Interviewer: Our starting design is a 77-residue minibinder against a WXG100 family type VII secretion target from Brachybacterium endophyticum.

The target: MDVEQVQQIAKQLSDAAEDITTIEKDLTSGLRDVDWEGPDADDFRGTWESDVVPALQQIMKAVEALGSSAAKNASEQAAVSSH

The starting binder: MSSSRRRARKILARARRKIRRLLEKLEEFMSLLEELAELEEKAGEPNGGDAEEEIKQIKEEMEEVEKFDDTLEEMEN

Co-folded model of the target and the binder:
Amino acid sequence: MDVEQVQQIAKQLSDAAEDITTIEKDLTSGLRDVDWEGPDADDFRGTWESDVVPALQQIMKAVEALGSSAAKNASEQAAVSSH
Amino acid sequence: MSSSRRRARKILARARRKIRRLLEKLEEFMSLLEELAELEEKAGEPNGGDAEEEIKQIKEEMEEVEKFDDTLEEMEN
Repeated sequence: MDVEQVQQIAKQLSDAAEDITTIEKDLTSGLRDVDWEGPDADDFRGTWESDVVPALQQIMKAVEALGSSAAKNASEQAAVSSH
Repeated sequence: MSSSRRRARKILARARRKIRRLLEKLEEFMSLLEELAELEEKAGEPNGGDAEEEIKQIKEEMEEVEKFDDTLEEMEN
């Protein structure tokens, strides 16, 4: 097992997760702030907030779980193999 | 009316650019997650099957994002 490789991947996942969070927040805020009204605008915002945002949150949750598990296992391997 | 339509198209174009960046990041995620799952299997970790299941769930959630992008594309055109 390459501990350094796993740690690099975990960091890249964390950075990418942060980017996704930023994009989600920017778009959520932008959709609320724009001067766009009516049933079409309401439907679009609703779909974003009720369907897409939860999907992104599930993706982030899964990514964090996988990255956390990998980082923990890499640390345990490094502690054992620190010779 | 035409002013409202024009503003809506600008909003949608900006949103679509952000969604496209999001999808690119998600594909980057998928590649990294597959590497991670392979490394965990090589290490004999008990979560090897769980990693594959989480990746499958992420792909399903990515489909929701892609459907949203398709809707934006139709509205932009």

How does the binder sit?

Designer: It lays two helices along a mostly helical target. The first runs from the target's Trp36 loop, past Leu27 and Ile20, to its N-terminus. The second returns along target Leu66, Ile59 and Phe44. All structures and outcomes here come from computation, not measurement. Each mutant is compared with its parent, the best design so far, and only improvements carry forward.

Interviewer: Binder Ala15 only grazes target Leu27 and Phe44. With leucine in its place, does the binder attach better?

Designer: Yes, it is predicted to attach far better, and this becomes the parent. Leu15 rests against target Leu27, Gly30 and Leu31, probably filling hydrophobic space that alanine leaves empty.

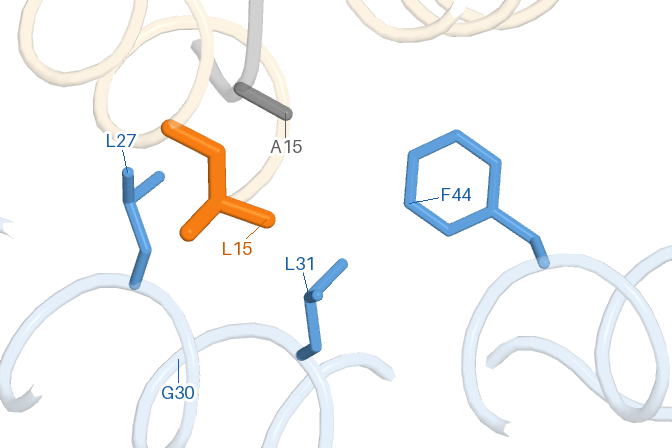
Leucine (orange) in place of binder Ala15 (gray), with target Leu27, Gly30, Leu31 and Phe44 (blue). The close-ups each come from a single predicted structure, whose polar contacts are dashed; the text counts only contacts that most of the models share.

Interviewer: Binder Leu12 touches target Val34. Does tyrosine in its place leave binding unchanged?

Designer: Yes, predicted binding is essentially unchanged. The tyrosine meets target Trp36 instead, apparently trading one loop contact for a comparable one.

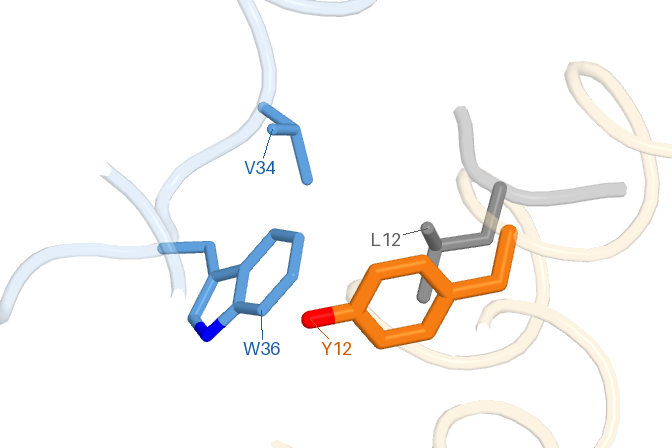
Tyrosine in place of binder Leu12, with target Val34 and Trp36.

Interviewer: Take tyrosine in place of Leu22, which touches target Ile20 and Leu56, and phenylalanine in place of Leu72, which touches target Phe44. Is this mutant worth pursuing?

Designer: No, it is predicted to bind worse. Tyr22 adds target Ile23, Glu24, Leu27 and Trp48, and Phe72 adds target Trp36, but binder Leu15 loses target Leu31. The rings may disturb neighboring packing, though neither can be blamed alone.

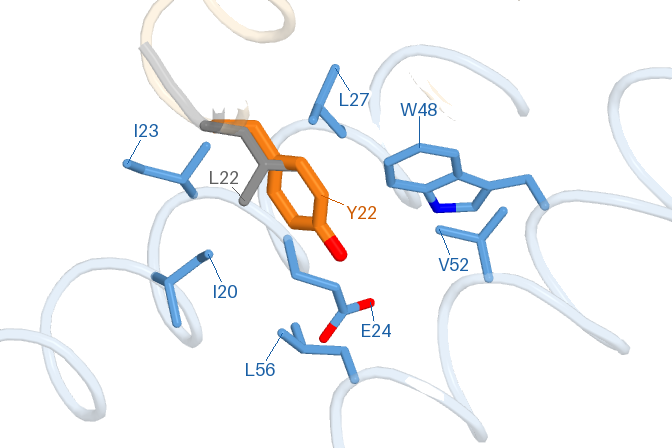
Tyrosine in place of binder Leu22, with target Ile20, Ile23, Glu24, Leu27, Trp48 and Leu56.

Interviewer: Binder Glu41 has no lasting target contact, Glu45 skims target Met1, Asn73 and Gln77, and Met75 lies against target Trp36. What follows from glycine, arginine and leucine in their respective places?

Designer: Modelled binding weakens. Arg45, in the binder's loop, settles against target Asn73, and Leu75 shifts to target Phe44. Glycine may destabilize the first helix, but the three effects cannot be separated.

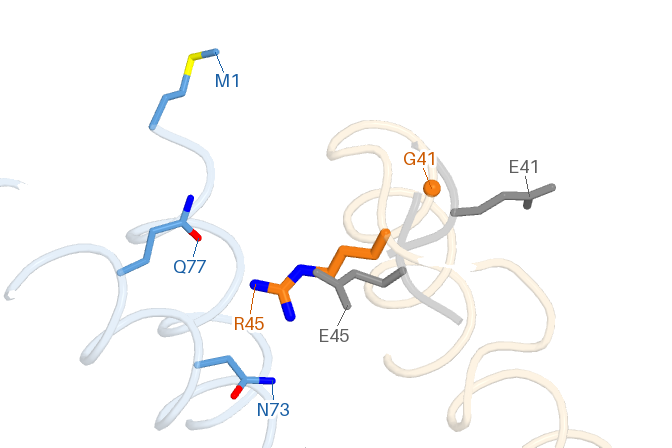
Arginine in place of binder Glu45 and glycine in place of Glu41, with target Met1, Asn73 and Gln77.

Interviewer: Binder Lys18 touches target Leu27 and forms a salt bridge with Asp26, while binder Ala51 brushes target Leu66. What's the verdict on leucine in place of Lys18 with threonine in place of Ala51?

Designer: Favorable: stronger predicted binding, so both enter the parent. Leu18 gives up the salt bridge but lies across target Ile23, Asp26 and Leu27, while Thr51 still hardly reaches the target. Hydrophobic packing by Leu18 is a plausible cause, though it isn't isolated.

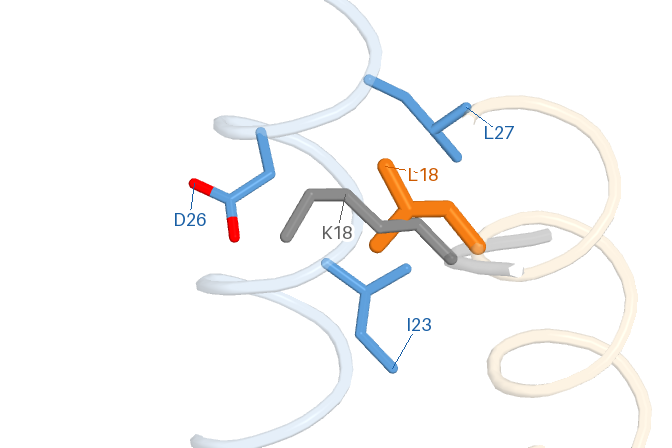
Leucine in place of binder Lys18, with target Ile23, Asp26 and Leu27.

Interviewer: Binder Lys67 makes no consistent target contact. Does glutamate in its place improve attachment?

Designer: No, predicted attachment is about as before. Glutamate also stays clear of the target, which probably explains why reversing the charge matters so little.

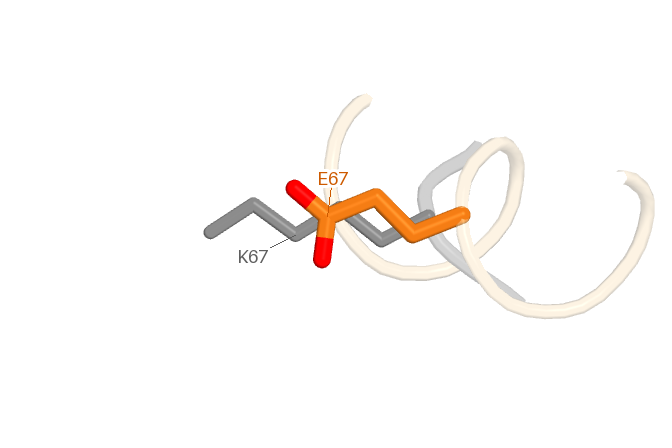
Glutamate in place of binder Lys67, with no target residue near enough to show.

Interviewer: Binder Glu35 leans on target Ile9. Does glutamine in its place leave binding unchanged?

Designer: Yes, computed binding is about the same. Glutamine only brushes that isoleucine, suggesting that neither the contact nor the charge contributes much.

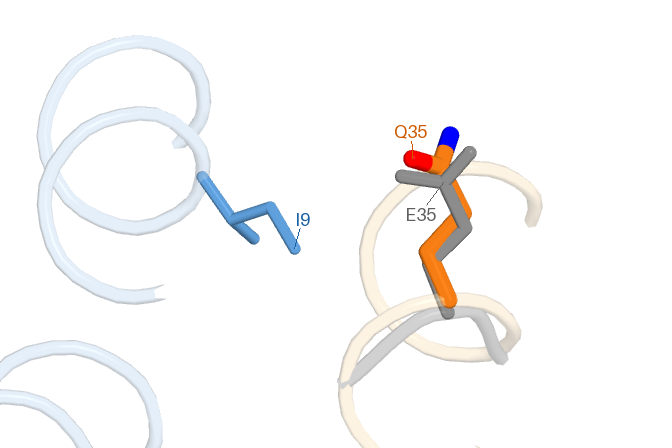
Glutamine in place of binder Glu35, with target Ile9.

Interviewer: Consider serine in place of Ile19, which touches target Leu27 and Trp48, with phenylalanine in place of Leu22, which touches target Ile20 and Leu56. Is that worth pursuing?

Designer: No, it is expected to bind far worse. Phe22 reaches additional target residues, including Leu27 and Trp48, but Ser19 scarcely meets the target, and binder Leu15 loses target Leu27 and Leu31. A small polar residue beside a bulky ring probably fits this hydrophobic patch poorly.

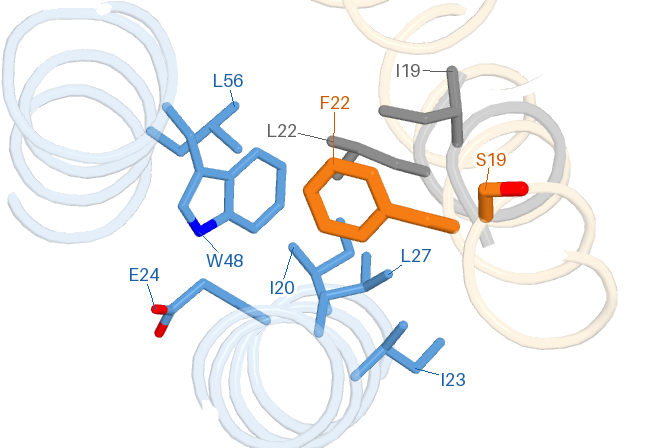
Phenylalanine in place of binder Leu22 and serine in place of Ile19, with target Ile20, Leu27, Trp48 and Leu56.

Interviewer: Binder Thr71 sits against target Phe44. What consequence does isoleucine in its place have?

Designer: Practically none for predicted binding. Isoleucine touches the same ring and nothing new, so its extra hydrophobicity seems to go unused.

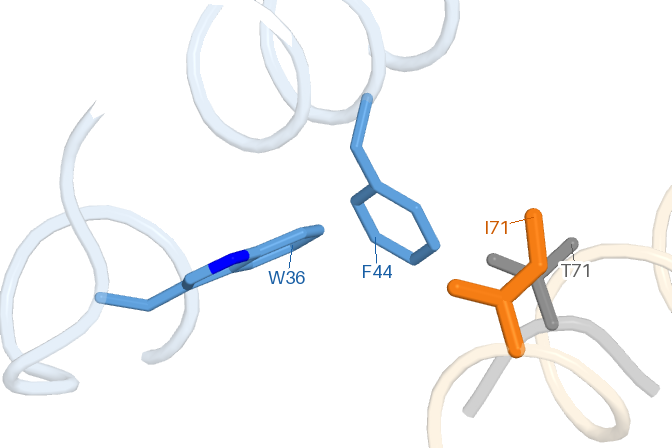
Isoleucine in place of binder Thr71, with target Trp36 and Phe44.

Interviewer: What's the verdict on alanine in place of Leu33, which contacts target Leu13?

Designer: Unfavorable: weaker computed binding. Alanine hardly reaches target Leu13 or Leu66, probably leaving a gap in the hydrophobic packing. Binder Leu18, Ile19 and Leu22 also lose contacts, despite gains near the target's Trp36 loop.

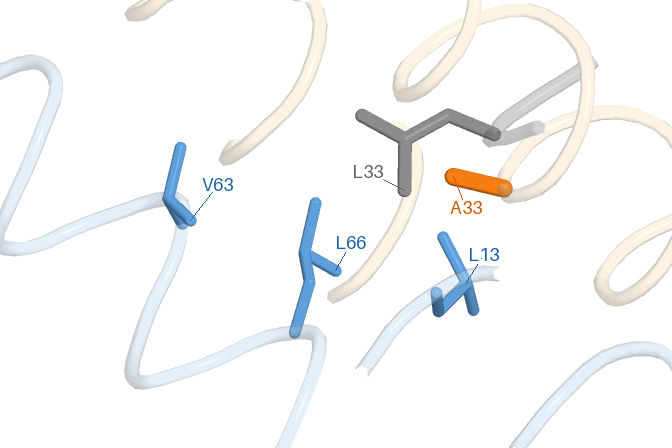
Alanine in place of binder Leu33, with target Leu13, Val63 and Leu66.

Interviewer: Binder Lys25 touches target Ile20 and forms a salt bridge with Asp19, and binder Asp50 grazes target Leu66. With asparagine in place of Lys25 and lysine in place of Asp50, does it attach better?

Designer: No, it is predicted to attach less well. Asn25 keeps target Ile20 but loses Asp19, while Lys50 remains marginal. The missing salt bridge is the likelier cause, although the charge reversal could contribute.

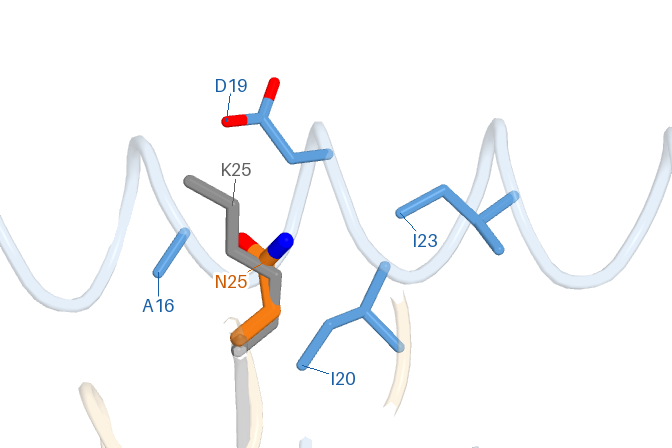
Asparagine in place of binder Lys25, with target Ala16, Asp19, Ile20 and Ile23.

Interviewer: Binder Ile58 rests on target Ile59, and binder Leu72 on target Phe44. Does methionine in place of Ile58, with isoleucine in place of Leu72, leave binding unchanged?

Designer: No, modelled binding goes down. Met58 additionally reaches target Met60, and Ile72 keeps target Phe44, but binder Ile19, Leu22 and Phe29 lose contacts. The new shapes may unsettle the first helix's fit, even though both are hydrophobic.

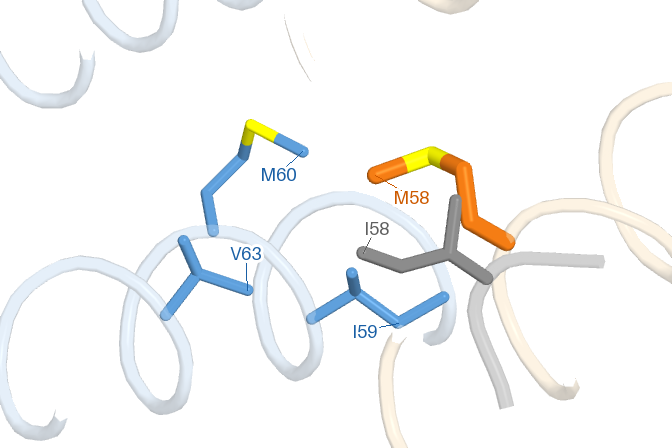
Methionine in place of binder Ile58, with target Ile59, Met60 and Val63.

Interviewer: Binder Met75 touches target Trp36. Is phenylalanine in its place worth pursuing?

Designer: Not for binding, which is predicted to stay about level. The ring meets the same tryptophan, so either hydrophobic side chain seems adequate.

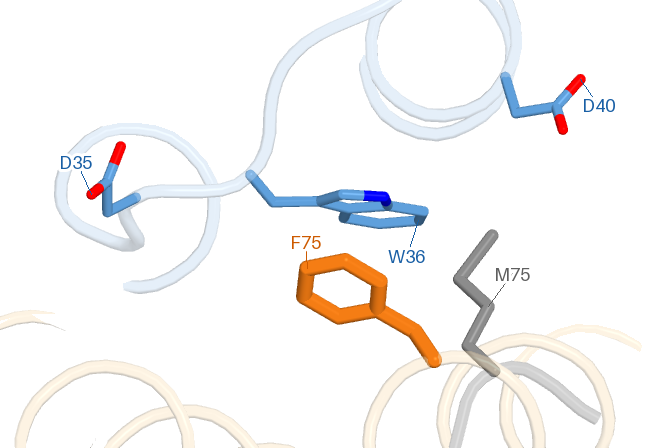
Phenylalanine in place of binder Met75, with target Asp35, Trp36 and Asp40.

Interviewer: Binder Leu36 lies against target Ala70. What does phenylalanine in its place do to binding?

Designer: Predicted binding becomes much weaker. The ring keeps target Ala70 and adds Ile9, while binder Ile19 loses target Trp48. These contacts don't explain so large a drop, but the ring may be too bulky here.

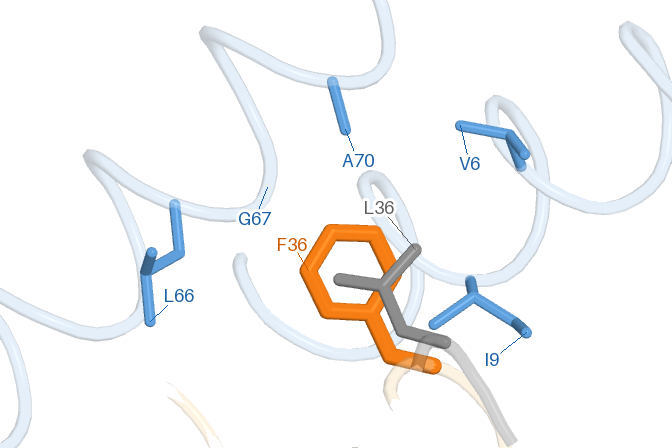
Phenylalanine in place of binder Leu36, with target Val6, Ile9, Leu66, Gly67 and Ala70.

Interviewer: What's the verdict on tyrosine in place of Leu22, which contacts target Ile20 and Leu56, now with asparagine in place of Glu28, which skims target Ala16?

Designer: Unfavorable: weaker predicted binding. Asn28 stays peripheral. Tyr22 again spreads onto target Ile23, Glu24, Leu27 and Trp48, while binder Leu18, Ile19 and Leu26 lose existing contacts. This suggests that a ring displaces its neighbors, though it always comes with another substitution.

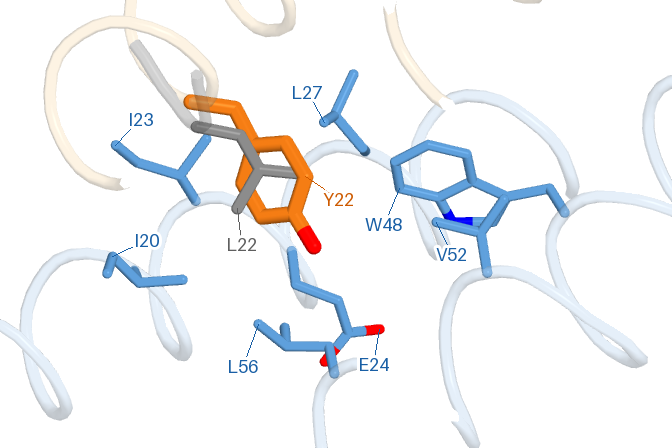
Tyrosine in place of binder Leu22, with target Ile20, Ile23, Glu24, Leu27, Trp48 and Leu56.

Interviewer: Binder Leu26 touches target Leu56, and binder Leu36 touches target Ala70. With serine in place of Leu26 and tyrosine in place of Leu36, is attachment better?

Designer: No, computed attachment is far poorer. Ser26 loses target Leu56 and merely brushes Ile20, while Tyr36 meets target Ile9, Leu66 and Ala70. A ring at 36 again looks unwelcome, and serine probably gives up useful hydrophobic packing.

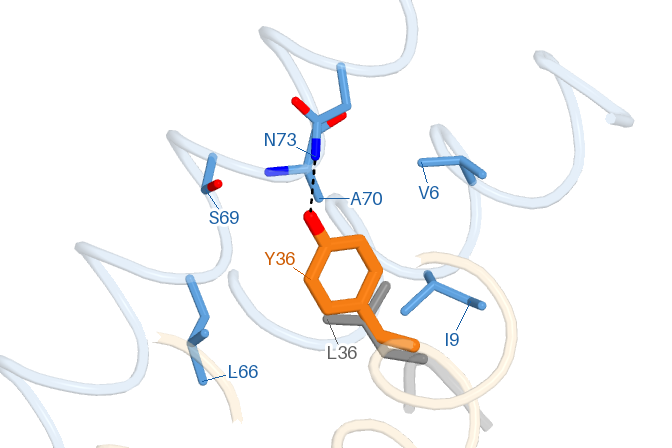
Tyrosine in place of binder Leu36, with target Val6, Ile9, Leu66 and Ala70.

Interviewer: Binder Leu39 touches target Gln5, Glu40 grazes target Ala70, and Phe68 sits among target Phe44, Thr47, Trp48 and Val52. Do glutamine, phenylalanine and leucine in their respective places leave binding unchanged?

Designer: No, predicted binding goes up, and all three join the parent. Gln39 hydrogen-bonds to target Gln5 and the backbone of Asp2, and touches Val6. Phe40 covers target Met1 and Ala70, while Leu68 retains only target Phe44 and Thr47. A better hold on the target's N-terminus may explain the gain, but no single substitution can take the credit.

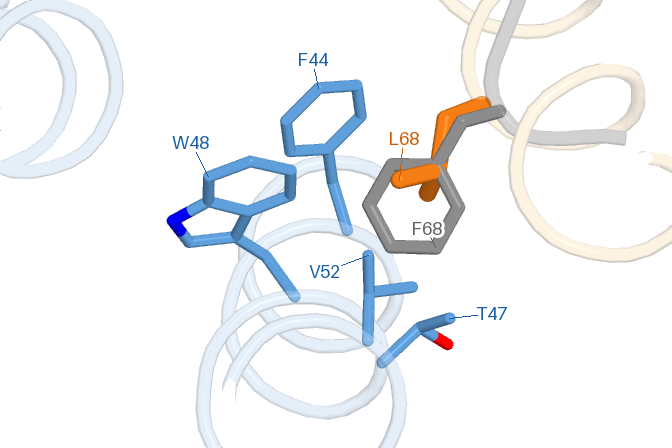
Leucine in place of binder Phe68, with target Phe44, Thr47, Trp48 and Val52.

Interviewer: In this parent, binder Glu35 just brushes target Gln5 and Ile9. Is glutamine in its place worth pursuing here?

Designer: Not for binding, which is again computed to be about the same. Glutamine only skims target Ile9, as might be expected at the interface's edge.

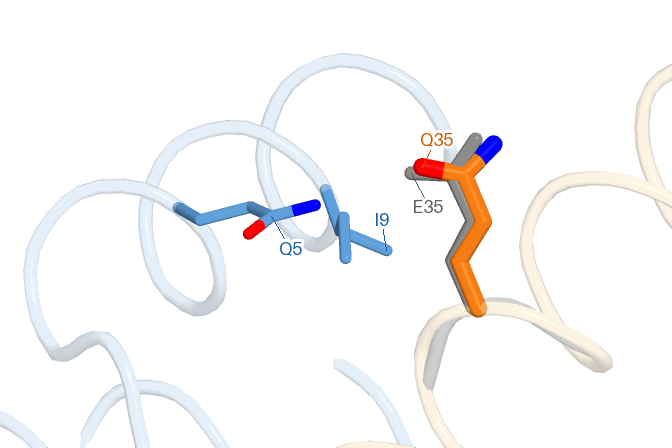
Glutamine in place of binder Glu35, with target Gln5 and Ile9.

Interviewer: Which design comes out best overall?

Designer: The one carrying Leu15, Leu18, Gln39, Phe40, Thr51 and Leu68. It is predicted to bind far better than the start, and its interface is modelled with confidence.

Its sequence: MSSSRRRARKILARLRRLIRRLLEKLEEFMSLLEELAEQFEKAGEPNGGDTEEEIKQIKEEMEEVEKLDDTLEEMEN

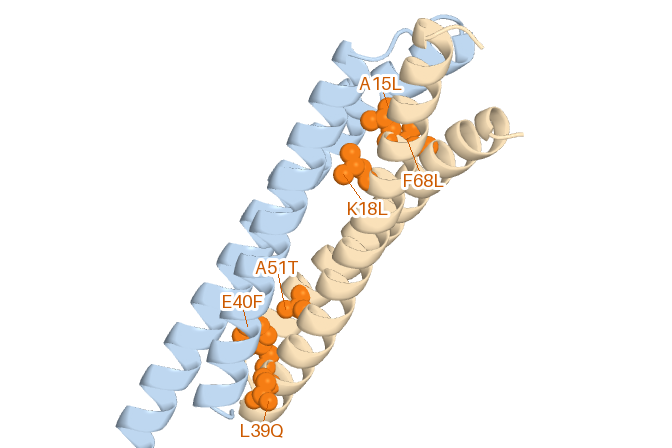
The whole final complex, with the target pale blue, the binder pale orange and side chains that differ from the start as orange spheres.

Interviewer: So what does this target want from a binder?

Designer: The predictions favor a long, closely fitted hydrophobic stripe on the binder's first helix. Leucine at 15, facing target Leu27 and Leu31, is the clearest single gain. The stripe continues through binder Leu18, Ile19, Leu22, Leu26, Phe29, Leu32, Leu33 and Leu36, with Ile58, Leu68, Leu72 and Met75 supporting it from the second helix.

They also favor lysine at binder position 25, opposite target Asp19, and a hydrogen-bonding glutamine at 39 with phenylalanine at 40, near the target's N-terminus. That evidence comes from combined substitutions.

They argue against rings at binder position 36 and probably 22, even when these add contacts. They also disfavor shrinking Leu33 and, less certainly, putting serine at 19 or 26. The single substitutions at 12, 35, 67, 71 and 75 make little predicted difference, so the priority is to fill gaps along the stripe without crowding side chains that already fit.